A protein face made of greasy helices beside an exposed β-strand edge poses two chemical problems. A binder has to cover nonpolar side chains closely, and it has to supply hydrogen bonds for the backbone groups it takes away from water. Here that face belongs to a short-chain dehydrogenase family protein from Pseudomonadota, and the partner is an 87-residue minibinder.

Target sequence: MKLSGNTIFITGGTSGIGRALAGAFSQRGNKVIVAGRRKALLDEIAKLNPGIDTVELDIGDAARIQEVAAQLIERYPALNVVINNADVMPFDDAGGPFDDDQARRLVDTNLLGPVRVSAAFVEQFNRLIVDNPIPVA

Starting binder: SDDDEVESIASYIADIRLDDVEEGVEELLEEVENEGLKELVREVKEALEILRRVDEINAKNPDVQFLNNASIVQRMRRILRFVRRRA

The predicted pose of the binder on its target:
Amino acid sequence: MKLSGNTIFITGGTSGIGRALAGAFSQRGNKVIVAGRRKALLDEIAKLNPGIDTVELDIGDAARIQEVAAQLIERYPALNVVINNADVMPFDDAGGPFDDDQARRLVDTNLLGPVRVSAAFVEQFNRLIVDNPIPVA
Amino acid sequence: SDDDEVESIASYIADIRLDDVEEGVEELLEEVENEGLKELVREVKEALEILRRVDEINAKNPDVQFLNNASIVQRMRRILRFVRRRA
């Protein structure tokens, strides 16, 4: 992929590597939209980075993923990159017994969340490919 | 620097191997009787099917990309390991 001139949606972009990545892409001439669960952190990122747009999203909520994707596709029809920046945070490092609730949270947030985000853009990305075919060289 | 981090992340996310996870899903769907654990395995299977479709899109146009953290394979392996221990 090219490193500038993109419209990029980044999940998990409110802290750590995701936040640094959002800033770096924005500084390279990309339009960046950051998702996160905490409005206060989203507001802080938008204040420090005037070109970054934000959306509140819990990627464990499948219905919310669909709503957000539809909104982003409408507002940013050139959106061409989705970055699932879900952290590798192992819950087995929690220091306590691993239980069924922790397993479901891992599945819903750290596995199905990123995958469902990607799935919500598949149809639009297929449209972008059809409408903007690779030049015959 | 920030340029090195961006380039490294973009390269790193693109290489995902799924064959051992697919085999593990097939085994556990046959072996596991507990419905709650079997549901976790079905959800890993759903994720694999979506990732296959994502890989097809990524192959068609280098400027239209889904970038996933390579740790997603490790997460699938951890879930399957959890199911095996509890089965």

All structures and all gains or losses in binding below come from computation, with none measured in an experiment.

At the start, the binder's first helix lies against target L21, A24 and F25, and its third and fourth helices cover the target from F98 to I129. Binder residues 65 to 69 pair with the target's backbone between N80 and N84. Each round makes replacements in the template, the best design so far, and is compared with it.

## Round 1: S71→P

With S71→P, the design ranks about the same. Neither serine nor proline at this position in the binder's fourth helix touches the target steadily. Proline often disrupts helices, but it may be tolerated here because it sits near the helix's beginning. The template is unchanged.

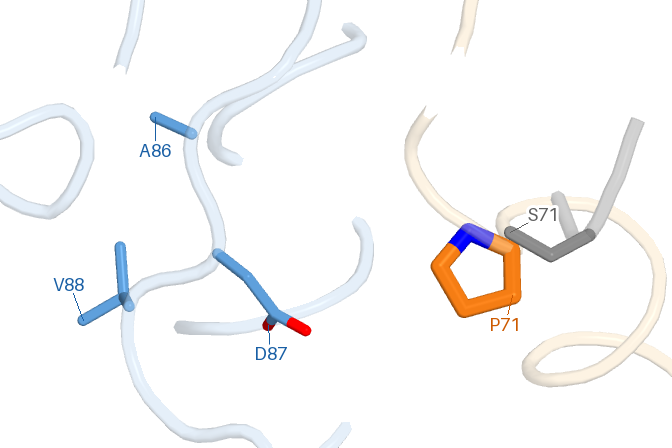
S71→P near target A86, D87 and V88, with the old side chain gray, the new one orange and the target's residues blue. Dashes in these pictures mark polar contacts in a single prediction; the text counts only contacts that most of the models share.

## Round 2: V6→G + F66→V + R75→E

Predicted affinity is lower for V6→G + F66→V + R75→E. Glycine gives up the first helix's packing on target A24 and F25. On the binder's strand, valine fails to reach target F121 and V122 as phenylalanine did, and in the fourth helix glutamate loses arginine's hydrogen bonds to the backbone of target D87 and N110. Any of these could contribute, and none is kept.

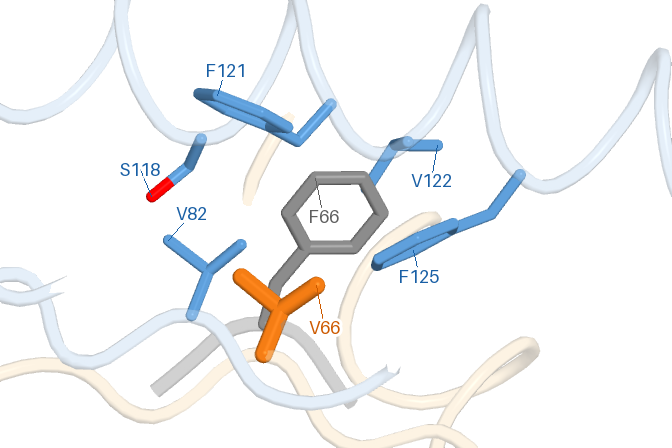
F66→V among target V82, S118, F121, V122 and F125.

## Round 3: F66→M + N69→I + R75→Y

The combination F66→M + N69→I + R75→Y ranks worse. Methionine keeps contact with target F121, V122 and F125 but loses V82 and S118. Isoleucine preserves the backbone hydrogen bond to target N84, while tyrosine trades arginine's hydrogen bonds for packing on target V88, P90, F91, N110 and L111. The added contacts do not yield a net gain, so the template stays.

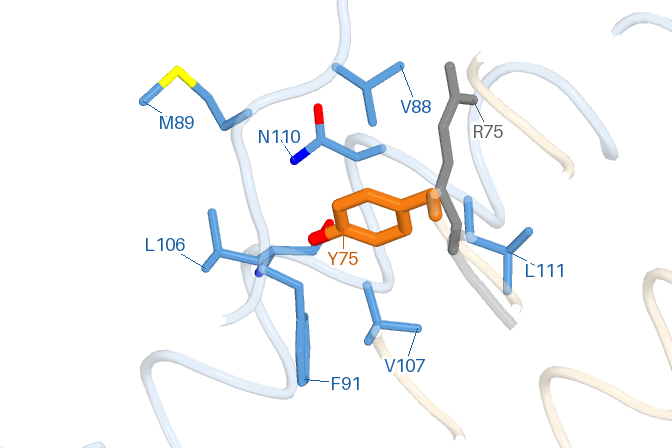
R75→Y beside target V88, M89, F91, N110 and L111.

## Round 4: D3→R

D3→R leaves predicted affinity essentially unchanged. The aspartate in the binder's first helix forms a salt bridge with target R28, whereas arginine rests against target L3. The bridge seems to be worth little, as is common where water competes for charges, or else the new contact makes up for it. The template retains D3.

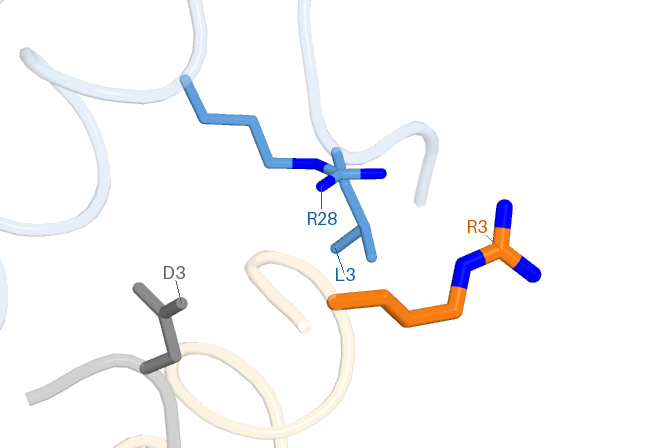
D3→R near target L3 and R28, with the old binder laid onto the new pose.

## Round 5: I57→T + I72→F + R86→N

The modelled interaction gets much weaker with I57→T + I72→F + R86→N. Binder I57, in the third helix, packs on target V122, F125, N126 and I129, but threonine offers only a hydrogen bond to N126. Phenylalanine at 72 contacts target P114 instead of L111, and position 86 hardly meets the target either way. Lost nonpolar packing at 57 is a plausible cause, though this round cannot isolate it. All three are dropped.

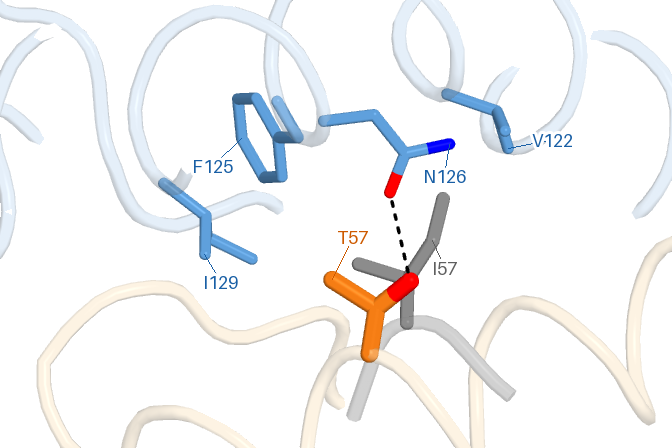
I57→T facing target V122, F125, N126 and I129.

## Round 6: F66→L + R75→Y + R78→N

For F66→L + R75→Y + R78→N, the ranking hardly moves. Leucine holds on to target V82, V122 and F125 but loses S118 and F121. Tyrosine hydrogen-bonds to the backbone of target M89 and packs on P90, F91, N110 and L111, while position 78 only grazes the target before and after. Gains and losses may be cancelling, and the template stands.

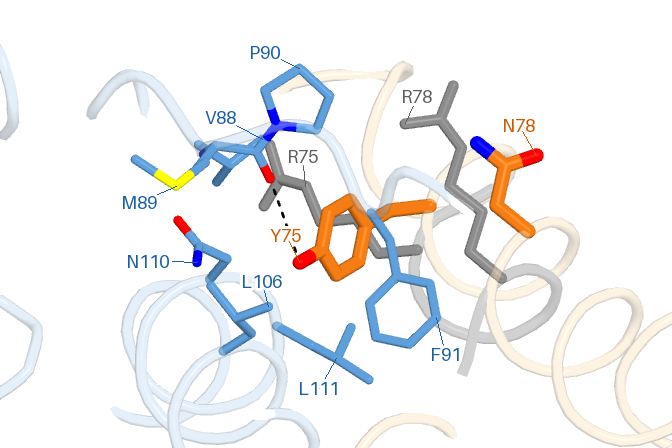
R75→Y and R78→N near target M89, P90, F91, N110 and L111.

## Round 7: V64→E

V64→E lowers predicted affinity. The valine, in the loop before the binder's strand, packs on target F125 and I129. Glutamate leaves both and merely brushes target N80, and the binder shifts its pose. A carboxylate is costly to bury against hydrocarbon, which probably explains the retreat. Valine remains in the template.

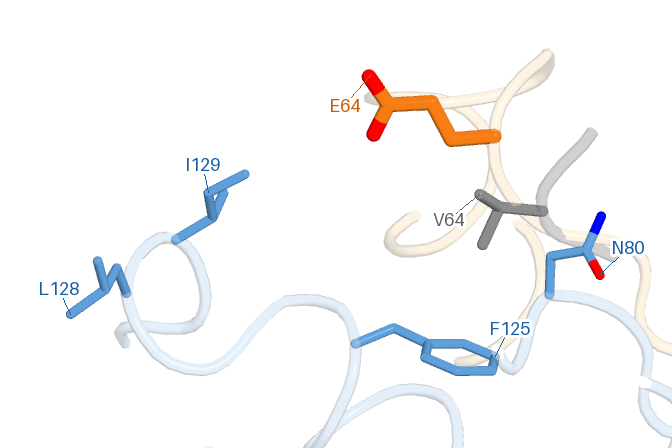
V64→E beside target N80, F125, L128 and I129.

## Round 8: R75→Q

The modelled interaction is about as strong after R75→Q. Glutamine exchanges arginine's backbone partners, target D87 and N110, for M89 and F91, and it packs on target V88 and P90. This loop offers several hydrogen-bond partners, so a positive charge appears unnecessary at binder position 75. With no clear gain, arginine stays.

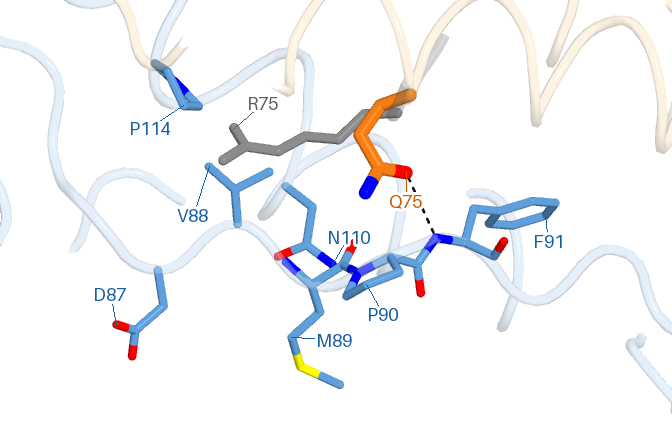
R75→Q among target D87, V88, M89, P90, F91 and N110.

## Round 9: V6→I

With V6→I, the design ranks better. Isoleucine keeps valine's contacts with target A24 and F25 and also reaches L3 and R28. One extra carbon seems to fill spare room beside the binder's first helix while preserving the side chain's branched, nonpolar character. This design becomes the template.

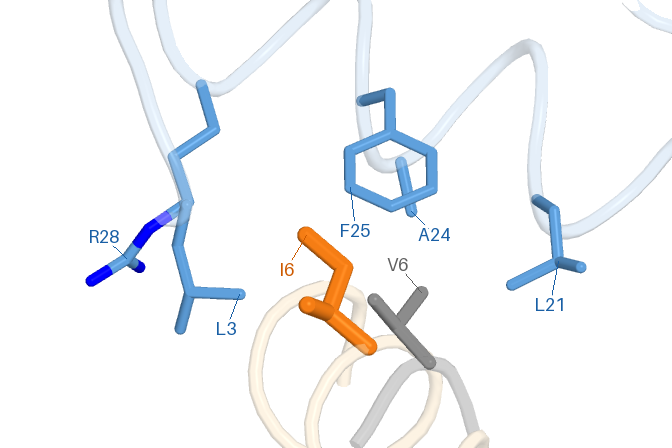
V6→I against target L3, L21, A24, F25 and R28.

## Round 10: D4→E + A14→S + R42→E

D4→E + A14→S + R42→E ranks worse than the new template. None of these binder positions has a steady target contact before or after, so direct contacts do not explain the result. Elsewhere, binder P62 loses a backbone hydrogen bond to target M1 and binder L67 loses its packing on target V81. The effect may be indirect, and the replacements are discarded.

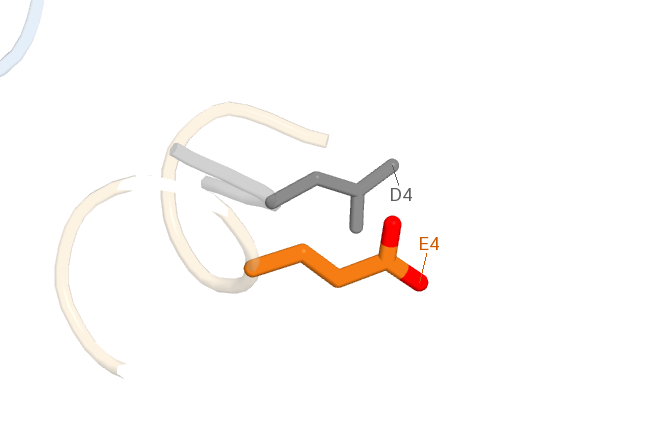
D4→E, with no target residue close enough to be drawn.

## Round 11: I50→Y + I57→V + F66→W

Predicted affinity is far lower for I50→Y + I57→V + F66→W. No reliable pose emerges, so the new contacts cannot be read. In the template, binder I50 packs on target V115 and A119, with binder I57 and F66 covering the adjoining patch around target V122 and F125. Enlarging two of these side chains while shrinking the third may spoil their joint fit. The template is retained.

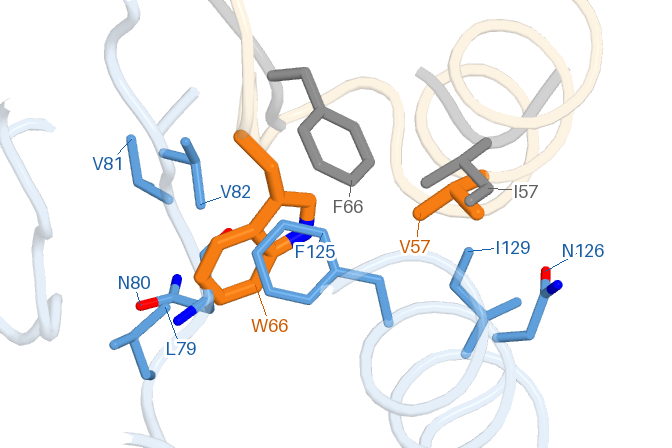
F66→W and I57→V near target V82, F125, N126 and I129, with the variant laid onto the earlier design's pose.

## Round 12: I57→F

I57→F makes the modelled interaction much weaker. Phenylalanine still touches target F125 and I129 but loses V122 and N126, and nearby binder I50 and K60 lose contacts too. Both side chains are nonpolar, so size and shape are the likely issue. The poor results in the rounds with threonine and valine also fit a preference for isoleucine, which stays.

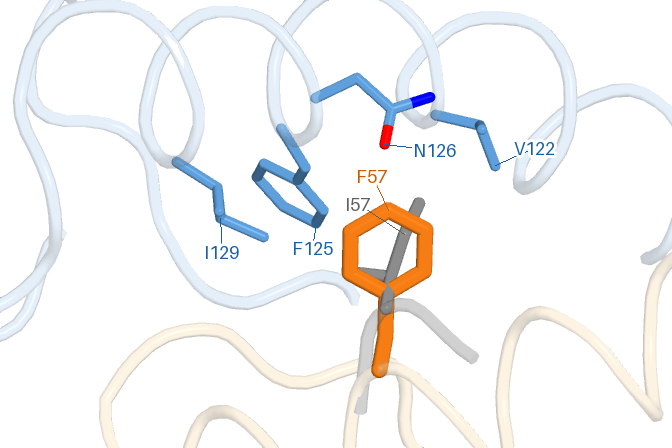
I57→F against target V122, F125, N126 and I129.

## Round 13: D3→Q + L40→I + I72→V

The design carrying D3→Q + L40→I + I72→V ranks far worse. Glutamine loses the salt bridge to target R28, although binder D2 takes it over. Isoleucine at 40 adds target R104 to its contact with A103, and valine at 72 loses the packing on target P114. Binder I6 also comes away from target A24, F25 and R28. That loosening may matter, but it cannot be traced to one replacement, and none is adopted.

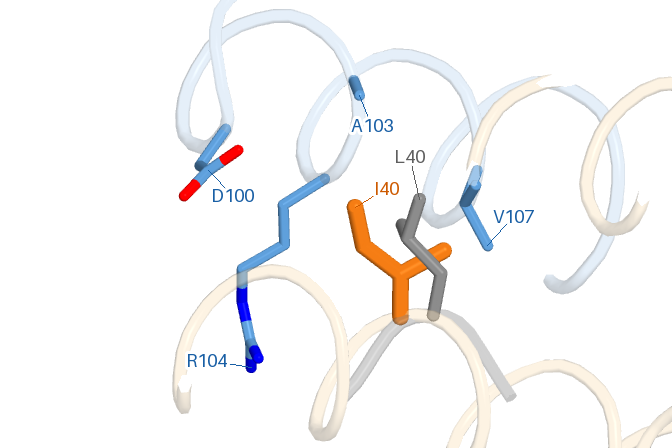
L40→I near target D100, A103, R104 and V107.

## Round 14: I50→E + Q65→D + F66→L

After I50→E + Q65→D + F66→L, predicted affinity is much lower. The modelled pose is too uncertain to assign contacts. Glutamate would put a charge where isoleucine covers target V115 and A119. Aspartate, generally a poor strand former, replaces a residue whose backbone pairs with target N80 and V82, and leucine shrinks the side chain next to it. These are possible causes only, and the template is unchanged.

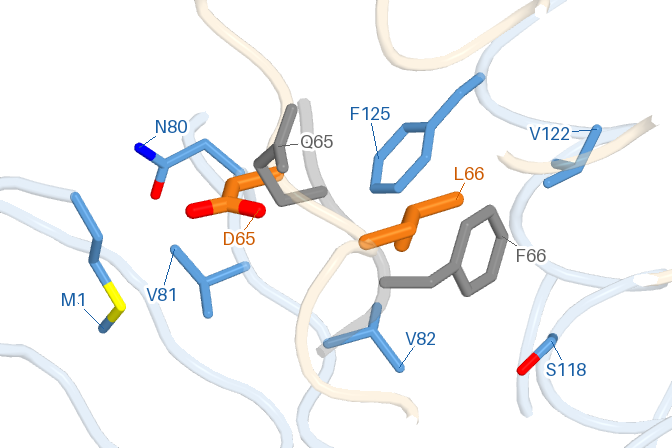
F66→L and Q65→D near target N80, V82, S118, V122 and F125.

## Round 15: F66→L

On its own, F66→L ranks far worse. Leucine still touches target V82, F121, V122 and F125 and loses only S118, while binder I57 slips off target F125 and binder K60 off target I129. These modest changes do not fully explain the drop, but the aromatic ring may fill the patch better and support its neighbours. Round 6 tolerated leucine, perhaps because of its companion replacements or the earlier template. F66 is kept.

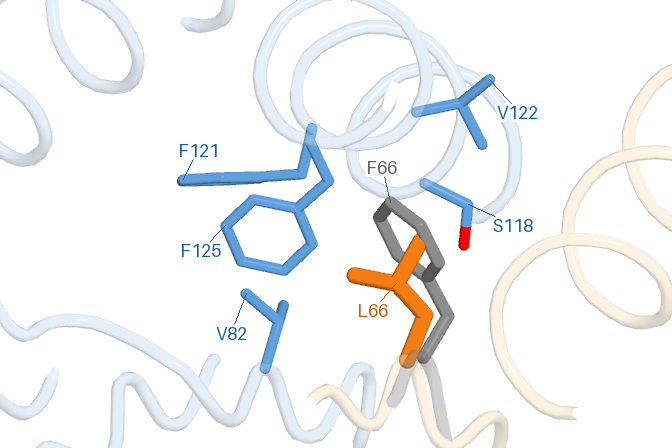
F66→L among target V82, S118, F121, V122 and F125.

## Round 16: E43→D + V64→I + F82→Y

The modelled interaction gets stronger with E43→D + V64→I + F82→Y. In the binder's third helix, aspartate gains a salt bridge to target R104 and contact with V107, though it remains near the like charge of D108. Isoleucine at 64 adds target L128 to F125 and I129. In the fourth helix, tyrosine leaves target F91, keeps A103, packs on P97, D99 and D100, and hydrogen-bonds to both the backbone and side chain of D100. Each could help, but none is tested alone. All three enter the template.

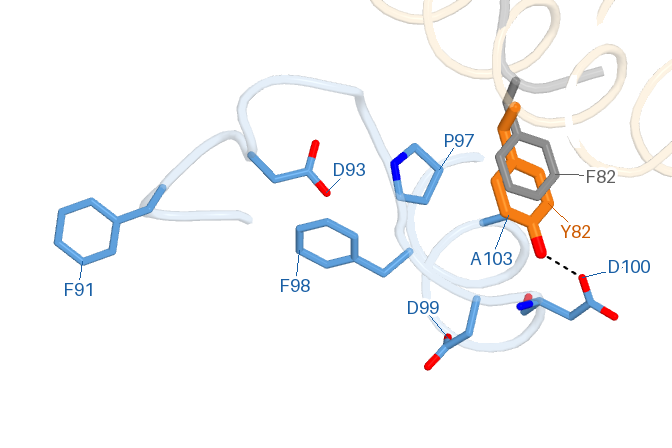
F82→Y beside target F91, P97, D99, D100 and A103.

## What the target wants

The best design carries V6→I + E43→D + V64→I + F82→Y. It ranks far better than the start, and its interface is predicted with confidence.

Final binder: SDDDEIESIASYIADIRLDDVEEGVEELLEEVENEGLKELVRDVKEALEILRRVDEINAKNPDIQFLNNASIVQRMRRILRYVRRRA

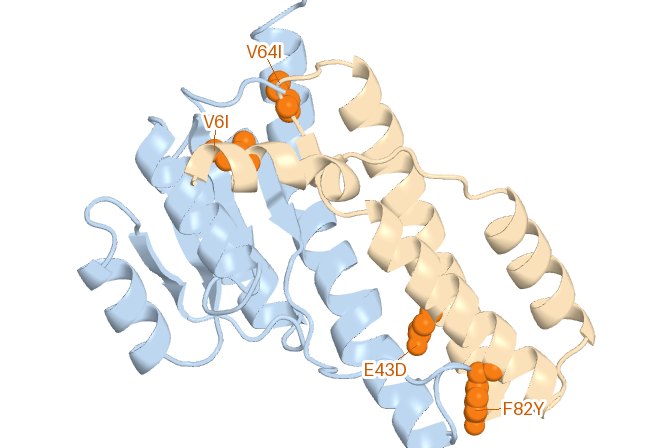
The final complex, with the target pale blue, the binder pale orange and the side chains that differ from the start as orange spheres.

The predictions favor closely fitted nonpolar side chains on the target patch around V122, F125 and I129: isoleucine at binder position 57, phenylalanine at 66, and valine or isoleucine at 64. At binder position 6, isoleucine is preferred over valine against target L3, A24, F25 and R28. Binder A47, I50, M76 and I79 extend the nonpolar cover, while Q65 and L67 pair with the target's strand, though these are not tested individually.

Around the edges, the favored design places binder D43 by target R104 and the hydroxyl of binder Y82 by target D100, with support only as a set alongside I64. Binder positions 3, 71 and 75 each tolerate a different side chain without predicted gain.

The predictions argue against a negative charge at 64, a bulky ring at 57 and, in most settings tried, a smaller side chain at 66. They also discourage assuming that a swap is harmless because it is conservative or lies outside the interface.